# Substitutions in an antibody Fv against a SnoaL-like protein

The target is a SnoaL-like domain-containing protein from Hyphomonas, and the sequence used may cover just one domain of it.

Target sequence: MVTDFGGHMTVNVSLGSYCAFWSSLVSETFCEWSLMIDSPIDVTISGDMAVAEFHTRLQGMTHENDGKSQRQHSRQMFEYARGVWRLVQEQTTIVHEEACL

Starting antibody Fv, heavy (VH) and light (VL) chains: VH: EVKLVESGGGLVQPGGSLRLSCATSGFNFSIYLMAWVRQPPGKALEWLAFINPELYGETTDYSASVKGRFTISRDNSQSILYLQMNTLRAEDSATYYCARRDEYLFGKEYWGQGTLVTVSA VL: QVLMTQTPLSLPVSLGDQASISCRSSQSLVDSYGNNYLEWYLQKPGQSPKLLIYKASFRTSGVPDRFSGSGSGTDFTLKISRVEAEDLGVYYCFQYFQTPYTFGGGTKLEIK

Predicted structure:
Amino acid sequence: MVTDFGGHMTVNVSLGSYCAFWSSLVSETFCEWSLMIDSPIDVTISGDMAVAEFHTRLQGMTHENDGKSQRQHSRQMFEYARGVWRLVQEQTTIVHEEACL
Amino acid sequence: EVKLVESGGGLVQPGGSLRLSCATSGFNFSIYLMAWVRQPPGKALEWLAFINPELYGETTDYSASVKGRFTISRDNSQSILYLQMNTLRAEDSATYYCARRDEYLFGKEYWGQGTLVTVSA
Amino acid sequence: QVLMTQTPLSLPVSLGDQASISCRSSQSLVDSYGNNYLEWYLQKPGQSPKLLIYKASFRTSGVPDRFSGSGSGTDFTLKISRVEAEDLGVYYCFQYFQTPYTFGGGTKLEIK
């Protein structure tokens, strides 16, 4: 299967597991980092499903002392159940990479 | 320090089975996509399979040459990657490498030193 | 499957020369954002492959700046501006745009 951002979509994801995964990955890669949303968040709702699309910028200093910056496109899918919207799938694509700083 | 160590290679007859292991340490194994790659003596590298992290459902994919015969799997609690090889053929003779892929950030990648599999009668 | 063709198969050079290795794919490796899912590896004798370049043009940490990758879509080039003895070995391109992922056939960089 070919997908963007390493080609993969999450399965059975929750907000907690998503945050823990990316926090671990980023901490193992960077000694200093920041992540910010740098676009509007576009939301599409259809019944009990919603999709949010937005861009982020991850930047930081690697443990090898390289300054790195990466812009990402994130697509998050939510399911409405039991009165709440829950994250059920996420896909992130690298939009642009650059060495900076 | 990140380490990947393959084991389980050896001599096996055609039609036989072997299970390769890749013991890992020095990183959070459960969050990385892992792969197997082989190289027959004197020949080019051949990608065989990957397995996604748990967040991505541990989904897998295979090269056509091994699909249906080989199974990639992972034990996140022990930080070990496996390759189960069934119905082995002479053309499966190669050095087998495991690799940690990072397709999410800046392409950081680690390989083991390989384990030799020889399939002959 | 995506076919990866490397040329030349063997590239004899003198130390200090520039070397240029070509990799062509049977289909485009670029996504809608302009990212090329193409890597370059060096394998020295008796060693595991080592990643040099990811996303067609970005050097991994510790790779000397005499290595540069370029190209987009289906045509890619690895250049070594001043070949040193430690650069000798077999170079592979690798696509990870579409499964099954595939390597090129290799280019052996060797002394004239």

The site spans a target helix bearing Phe21, Leu25 and Glu28, strands that include Gln70 and Val95, and the N-terminal loop. Residues are numbered sequentially along each chain, not by an antibody scheme.

All structures and binding outcomes here are computed predictions, not laboratory measurements. Each trial is compared with the parent sequence, the best design up to that point, and its substitutions are kept only if it ranks better.

## Trial 1: heavy Tyr32Asn

Heavy Tyr32, in CDR-H1, lies against target Leu25 and hydrogen-bonds to target Glu28. What happens with a smaller polar side chain here?

Result: The substitution is predicted to impair binding. Asn32 only grazes both residues, and a new salt bridge from heavy Arg100 to target Glu28 does not compensate. Asparagine is probably too short to cover the helix as the ring does.

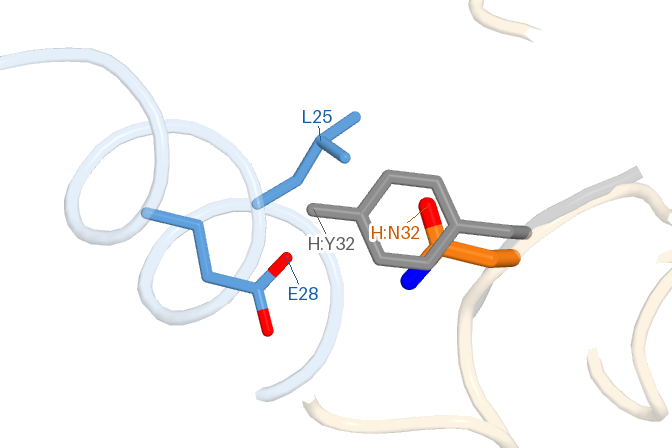
Heavy Tyr32Asn beside target Leu25 and Glu28, with the old side chain gray, the new one orange and target residues blue. Only one of the repeated predictions is pictured each time, with dashes for its possible hydrogen bonds; some don't hold up in repeat predictions, and the text doesn't count them.

## Trial 2: light Asp31Asn/Tyr96Ser/Tyr101Trp

Light Asp31, in CDR-L1, brushes target Thr93, while light Tyr96 and Tyr101, in CDR-L3, have no lasting contact with the target. How does changing all three affect the ranking?

Result: Predicted affinity rises, and this becomes the parent sequence. Asn31 hydrogen-bonds to target Asp4, and both Trp101 and the Ser96 backbone hydrogen-bond to target Thr3. Engaging the N-terminal loop, without a negative charge facing Asp4, plausibly helps, though no single substitution can be credited.

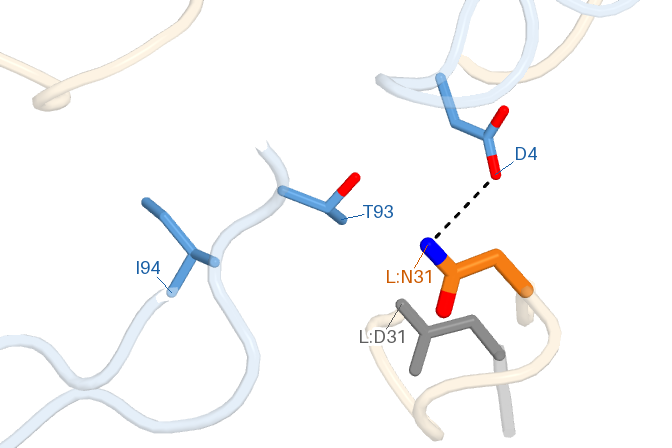
Light Asp31Asn with target Asp4, Thr93 and Ile94.

## Trial 3: heavy Asn28Ser/Tyr56Phe/Lys108Pro

Heavy Asn28 makes a backbone hydrogen bond to target Glu28. Heavy Tyr56, in CDR-H2, contacts target Met9, Thr10 and Phe21 and hydrogen-bonds to Glu90. Heavy Lys108, in CDR-H3, skims target Glu64. What does this combination do?

Result: It ranks far worse, with no reliably modelled complex. Proline may distort CDR-H3 and phenylalanine lacks the hydroxyl, but the causes cannot be separated.

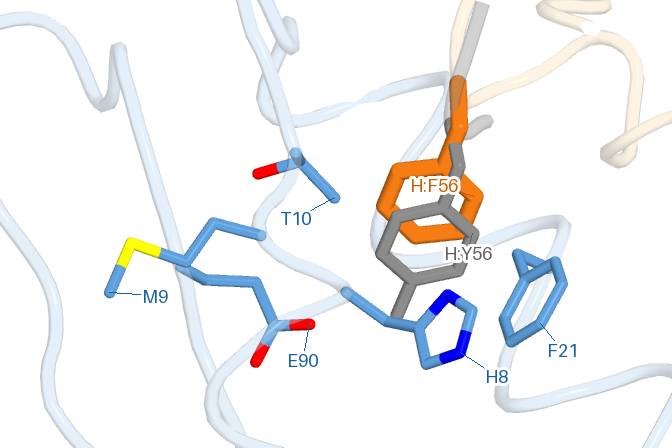
Heavy Tyr56Phe, overlaid on the parent's pose, with target Met9, Thr10, Phe21 and Glu90.

## Trial 4: light Tyr54Phe

Light Tyr54, a framework residue, hydrogen-bonds to target Lys68 and Glu97 and rests against the latter. Does its hydroxyl matter?

Result: Predicted affinity falls sharply. Phe54 holds no stable contact, the Fv repositions, and CDR-H2 loses contacts with target Thr10, Ser17 and Phe21. The hydroxyl appears to anchor the light chain to these charged strand residues, which a bare ring cannot do.

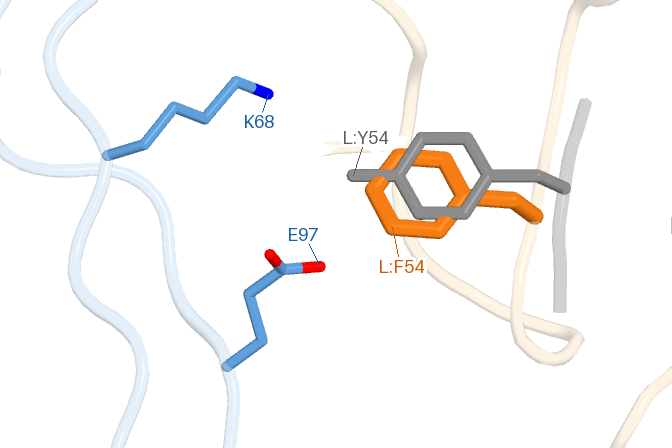
Light Tyr54Phe with target Lys68 and Glu97.

## Trial 5: heavy Pro53Ser with light Tyr54Phe/Phe58Tyr

Heavy Pro53 sits against target Phe21, light Tyr54 bonds to target Lys68 and Glu97, and light Phe58, in CDR-L2, leans on that same glutamate. How do these substitutions fare together?

Result: The variant underperforms in silico. Tyr58 gains a hydrogen bond to target His96, but Phe54 again disengages and Ser53 scarcely reaches target Phe21. The drop is smaller than with Tyr54Phe alone, so one or both of the added substitutions may partly offset it.

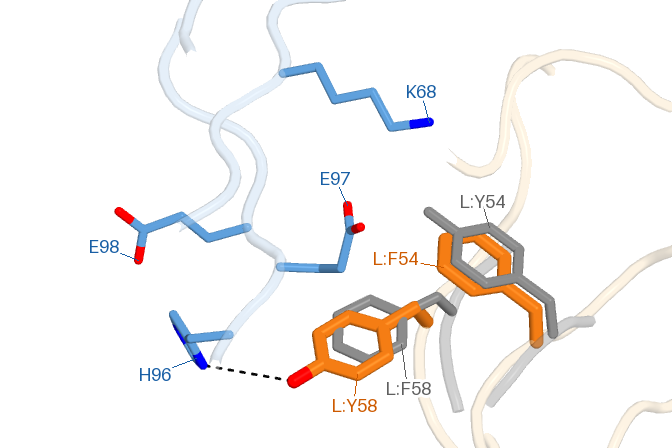
Light Phe58Tyr and Tyr54Phe with target Lys68, His96, Glu97 and Glu98.

## Trial 6: heavy Tyr56Arg/Gly107Ala with light Tyr37Met

Heavy Tyr56 lies among target Met9, Thr10, Phe21 and Glu90. Heavy Gly107 just reaches target Thr29, and light Tyr37 contacts target Asp4. What follows from replacing both rings and adding a methyl group?

Result: The design ranks far worse and yields no dependable structure of the complex. Lost aromatic packing or a more constrained CDR-H3 could be responsible.

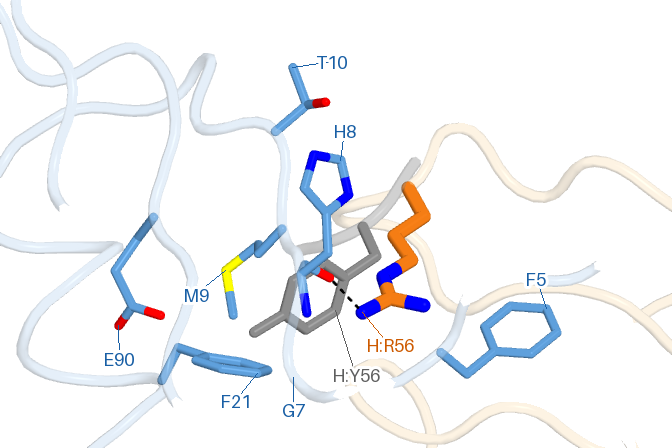
Heavy Tyr56Arg with target Met9, Thr10, Phe21 and Glu90.

## Trial 7: heavy Tyr104Leu

Heavy Tyr104, in CDR-H3, nestles among target Phe5, Phe21, Trp22 and Leu25. How does a smaller, aliphatic side chain compare?

Result: Leucine is predicted to improve binding and is carried forward. It keeps those contacts and makes a backbone hydrogen bond to target Gln70. It likely fits this hydrophobic patch more comfortably, with no hydroxyl to bury. The gain comes even though heavy Tyr56 loses its bond to target Glu90.

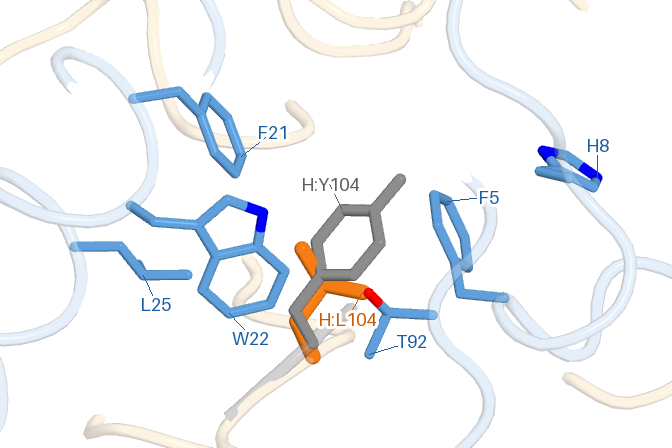
Heavy Tyr104Leu with target Phe5, Phe21, Trp22 and Leu25.

## Trial 8: light Ser61Thr

Light Ser61, in CDR-L2, touches target Glu64 and hydrogen-bonds to target Asp66. What does an extra methyl group do?

Result: Predicted affinity is essentially unchanged, so serine stays. Thr61 keeps both interactions, suggesting that either small hydroxyl residue suits this acidic spot.

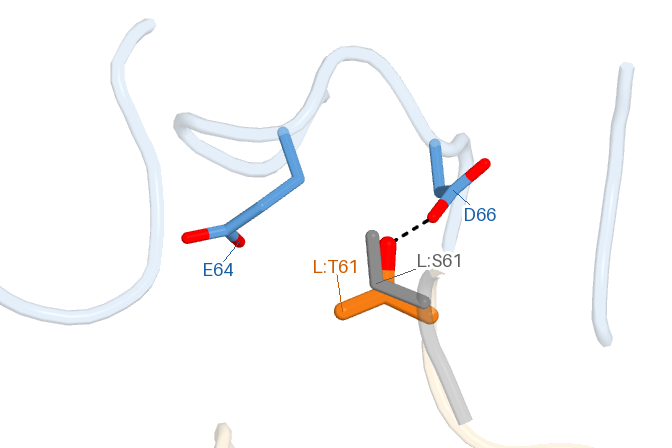
Light Ser61Thr with target Glu64 and Asp66.

## Trial 9: heavy Lys108Gln

Heavy Lys108 makes only glancing contact with target Glu64. How does a neutral amide perform in its place?

Result: It ranks worse. Gln108 hydrogen-bonds to target Glu64, but the Fv settles differently, gaining CDR-H3 contacts while losing others at target Thr3, Ser17 and Ser24. A positive charge may be useful near the glutamate even without a salt bridge.

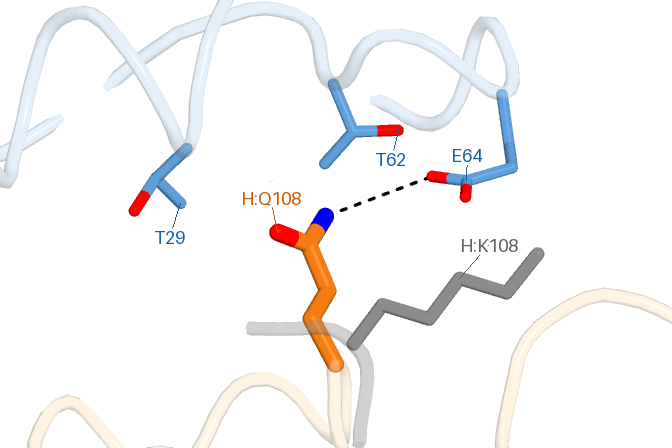
Heavy Lys108Gln with target Thr29, Thr62 and Glu64.

## Trial 10: heavy Leu55Phe

Heavy Leu55, in CDR-H2, contacts target Thr10, Val13, Ser17 and Phe21, and its backbone hydrogen-bonds to that of target Val11. What is the effect of an aromatic ring here?

Result: Phenylalanine outperforms leucine in silico and joins the parent sequence. The backbone bond disappears, but Phe55 lies against target Val11, Val13, Tyr18, Phe21 and Glu90, and light Phe97 now engages target Phe5. The larger ring probably fills the mostly hydrophobic space between loop and helix better.

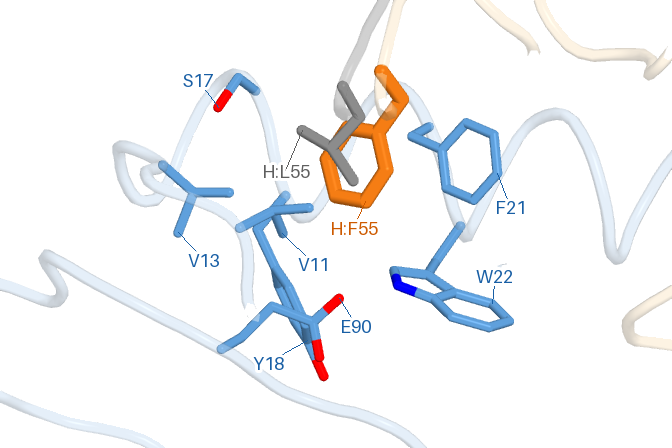
Heavy Leu55Phe with target Val11, Val13, Tyr18, Phe21 and Glu90.

## Trial 11: heavy Glu58Asp

Heavy Glu58, in CDR-H2, has no persistent contact with the target. Does shortening it make a difference?

Result: The two designs rank about level, and glutamate is retained. Asp58 is also out of contact and has the same charge, so the target presumably sees little change.

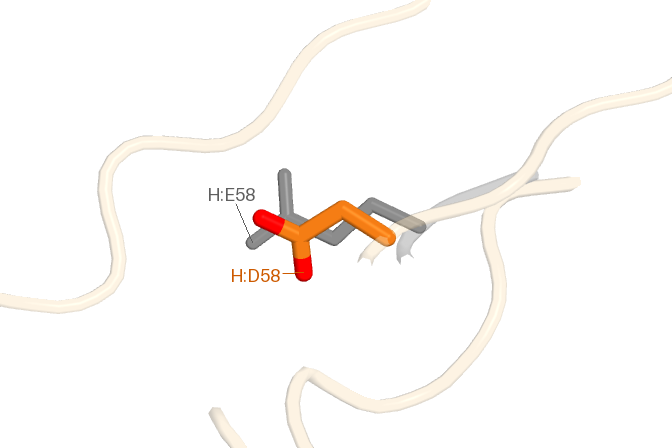
Heavy Glu58Asp, with no target residue near enough to be drawn.

## Trial 12: heavy Leu33Tyr

Heavy Leu33, in CDR-H1, touches target Val2. How does the N-terminal loop respond to a larger side chain with a hydroxyl?

Result: Predicted affinity falls. Tyr33 contacts and hydrogen-bonds to target His8 instead, while light Phe97 loses its packing with target Phe5 and light Thr99 a bond to target Asp4. The added bulk may nudge the loop away from CDR-L3.

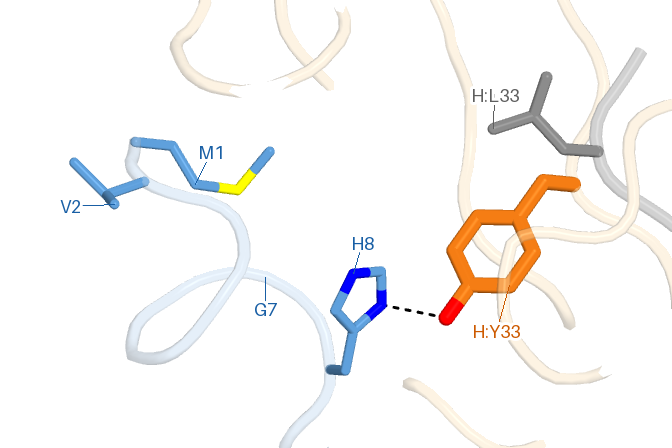
Heavy Leu33Tyr with target Met1, Val2, Gly7 and His8.

## Trial 13: heavy Ile31Trp/Leu104Met with light Tyr54Ser

Heavy Ile31 lies along target Phe21, Ser24, Leu25 and Glu28. Heavy Leu104 meets target Met1, Phe21, Trp22 and Leu25, and light Tyr54 hydrogen-bonds to target Lys68. What do these substitutions produce?

Result: The variant ranks far worse, and its placement on the target is uncertain. Serine is probably too short to stand in for Tyr54, and tryptophan may crowd the helix, but neither is tested alone.

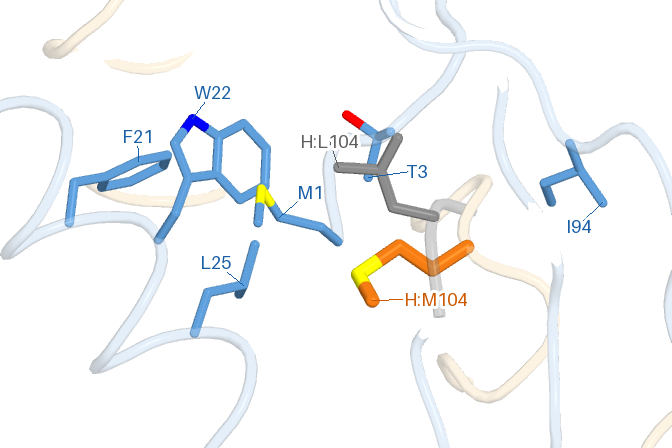
Heavy Leu104Met with target Met1, Phe21, Trp22 and Leu25.

## Trial 14: heavy Tyr32Phe/Phe55Asp with light Tyr37Phe

Heavy Tyr32 covers target Leu25 and bonds to target Glu28. Heavy Phe55 sits among target Val11, Val13, Tyr18, Phe21 and Glu90, and light Tyr37 touches target Gly6. What happens when two hydroxyls go and an acid arrives?

Result: The set is predicted to impair binding severely, and no trustworthy pose emerges. Aspartate in hydrophobic surroundings near target Glu90 is a likely liability, although the missing hydroxyls may contribute.

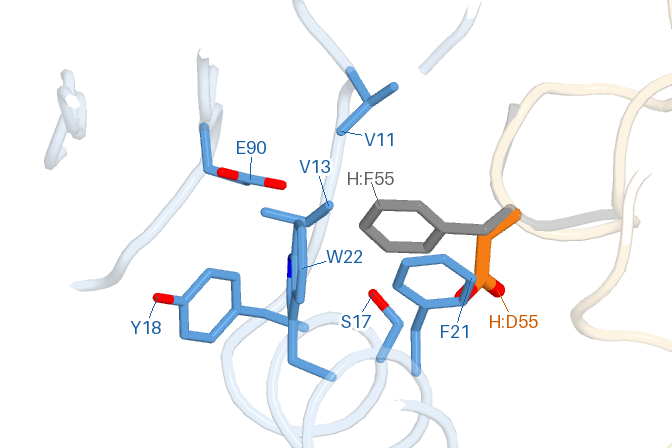
Heavy Phe55Asp, overlaid on the parent's pose, with target Val11, Val13, Tyr18, Phe21 and Glu90.

## Trial 15: heavy Lys108Tyr/Tyr110His with light Asn31Met

Heavy Lys108 rests against target Glu64, which heavy Tyr110 only brushes. Light Asn31 hydrogen-bonds to the backbone of target Gly6. Where does this trio rank?

Result: It ranks far worse, without a credible docked structure. Methionine cannot reproduce the amide's hydrogen bond, and the charge at heavy 108 is gone; either could matter.

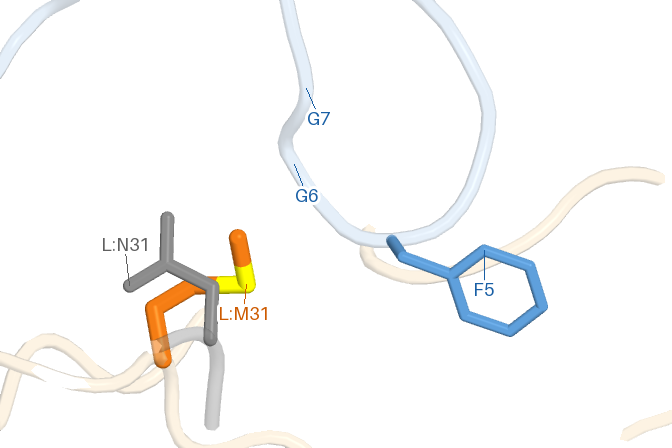
Light Asn31Met, overlaid on the parent's pose, with target Phe5, Gly6 and Gly7.

## Trial 16: heavy Asn28Asp

Heavy Asn28, in CDR-H1, hydrogen-bonds through its backbone to target Glu28. Does it matter whether the side chain is an amide or an acid?

Result: Predicted affinity falls steeply. The backbone bond survives, but Asp28 puts a negative charge beside target Glu28. The Fv moves, and CDR-H3 loses contacts with target Phe21, Leu25 and Val26. Charge repulsion is the likely cause.

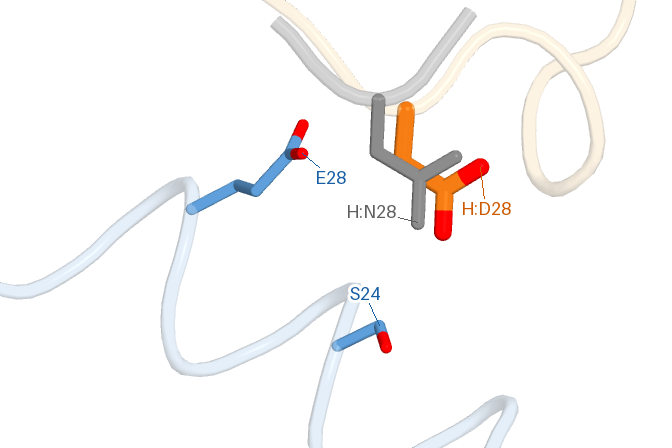
Heavy Asn28Asp with target Ser24 and Glu28.

## Trial 17: heavy Tyr56Leu/Phe106Asn with light Phe58Thr

Heavy Tyr56 contacts target Met1, Met9, Val11 and Phe21. Heavy Phe106 touches target Glu97 and makes a backbone bond to target Lys68, while light Phe58 lies against target Glu97 and Glu98. How do nonaromatic replacements compare?

Result: They underperform badly in silico, leaving the binding mode unresolved. The smaller side chains probably give up too much contact surface, though their individual shares are unknown.

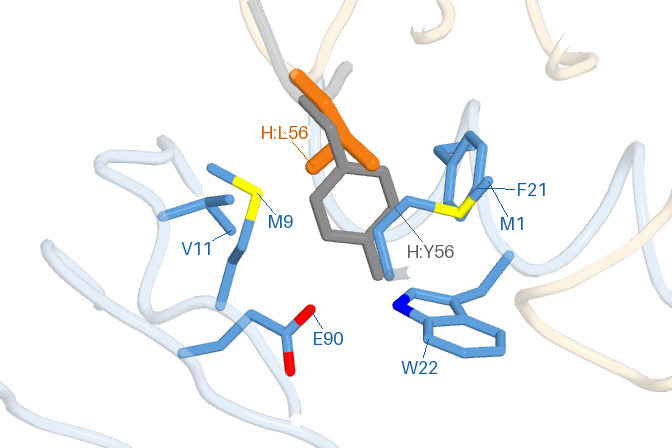
Heavy Tyr56Leu, overlaid on the parent's pose, with target Met1, Met9, Val11 and Phe21.

## Trial 18: heavy Leu105Lys

Heavy Leu105, in CDR-H3, sits among target Leu25, Val26, Thr29 and Leu58, with a backbone bond to target Lys68. What does a long, charged side chain do here?

Result: Lysine is predicted to impair binding greatly. The Fv adopts another position, Lys105 contacts only target Ile94, and heavy Leu104 loses target Phe21 and Trp22. The largely nonpolar pocket probably cannot accommodate the charge.

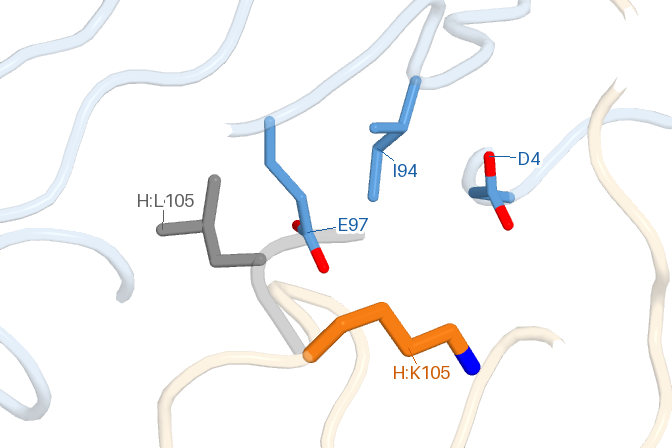
Heavy Leu105Lys, with the old binder overlaid on the new pose, near target Asp4, Ile94 and Glu97.

## The overall best design

The design from trial 10 combines heavy Leu55Phe/Tyr104Leu with light Asp31Asn/Tyr96Ser/Tyr101Trp. It ranks far better than the start, and its interface is predicted with confidence.

Final sequence: VH: EVKLVESGGGLVQPGGSLRLSCATSGFNFSIYLMAWVRQPPGKALEWLAFINPEFYGETTDYSASVKGRFTISRDNSQSILYLQMNTLRAEDSATYYCARRDELLFGKEYWGQGTLVTVSA VL: QVLMTQTPLSLPVSLGDQASISCRSSQSLVNSYGNNYLEWYLQKPGQSPKLLIYKASFRTSGVPDRFSGSGSGTDFTLKISRVEAEDLGVYYCFQSFQTPWTFGGGTKLEIK

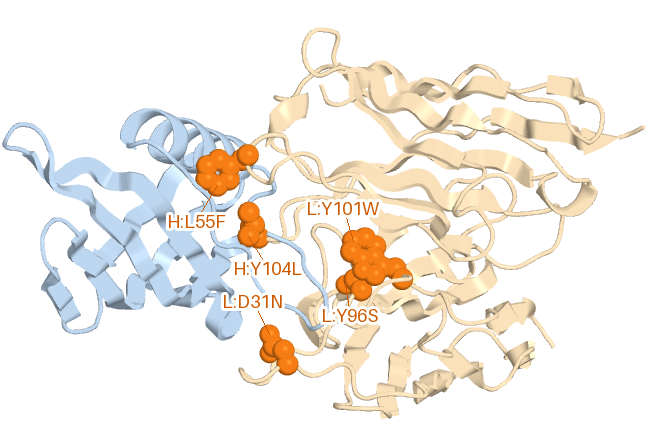
The whole final complex, with the target pale blue, the binder pale orange and side chains that differ from the start as orange spheres.

## What this target wants from a binder

The predictions favor hydrophobic side chains around the target helix at Phe21, Trp22 and Leu25: phenylalanine at heavy 55 and leucine at heavy 104 and 105. Heavy Ile31 and Tyr56 also cover this region, but were changed only in combinations.

Around that core, they favor tyrosine at heavy 32 to bond with target Glu28, neutral asparagine at heavy 28, and tyrosine at light 54 to reach target Lys68. Lysine is preferred at heavy 108 near target Glu64, while serine or threonine serves at light 61. Light Asn31, Ser96 and Trp101 are favored as a set, with the light chain holding the target's N-terminal loop.

The predictions argue against an acid beside target Glu28, a charge at heavy 105, tyrosine's bulk at heavy 33 and removing the hydroxyl at light 54. A new hydrogen bond is not enough in itself, since several variants gain one yet rank worse while losing contacts elsewhere.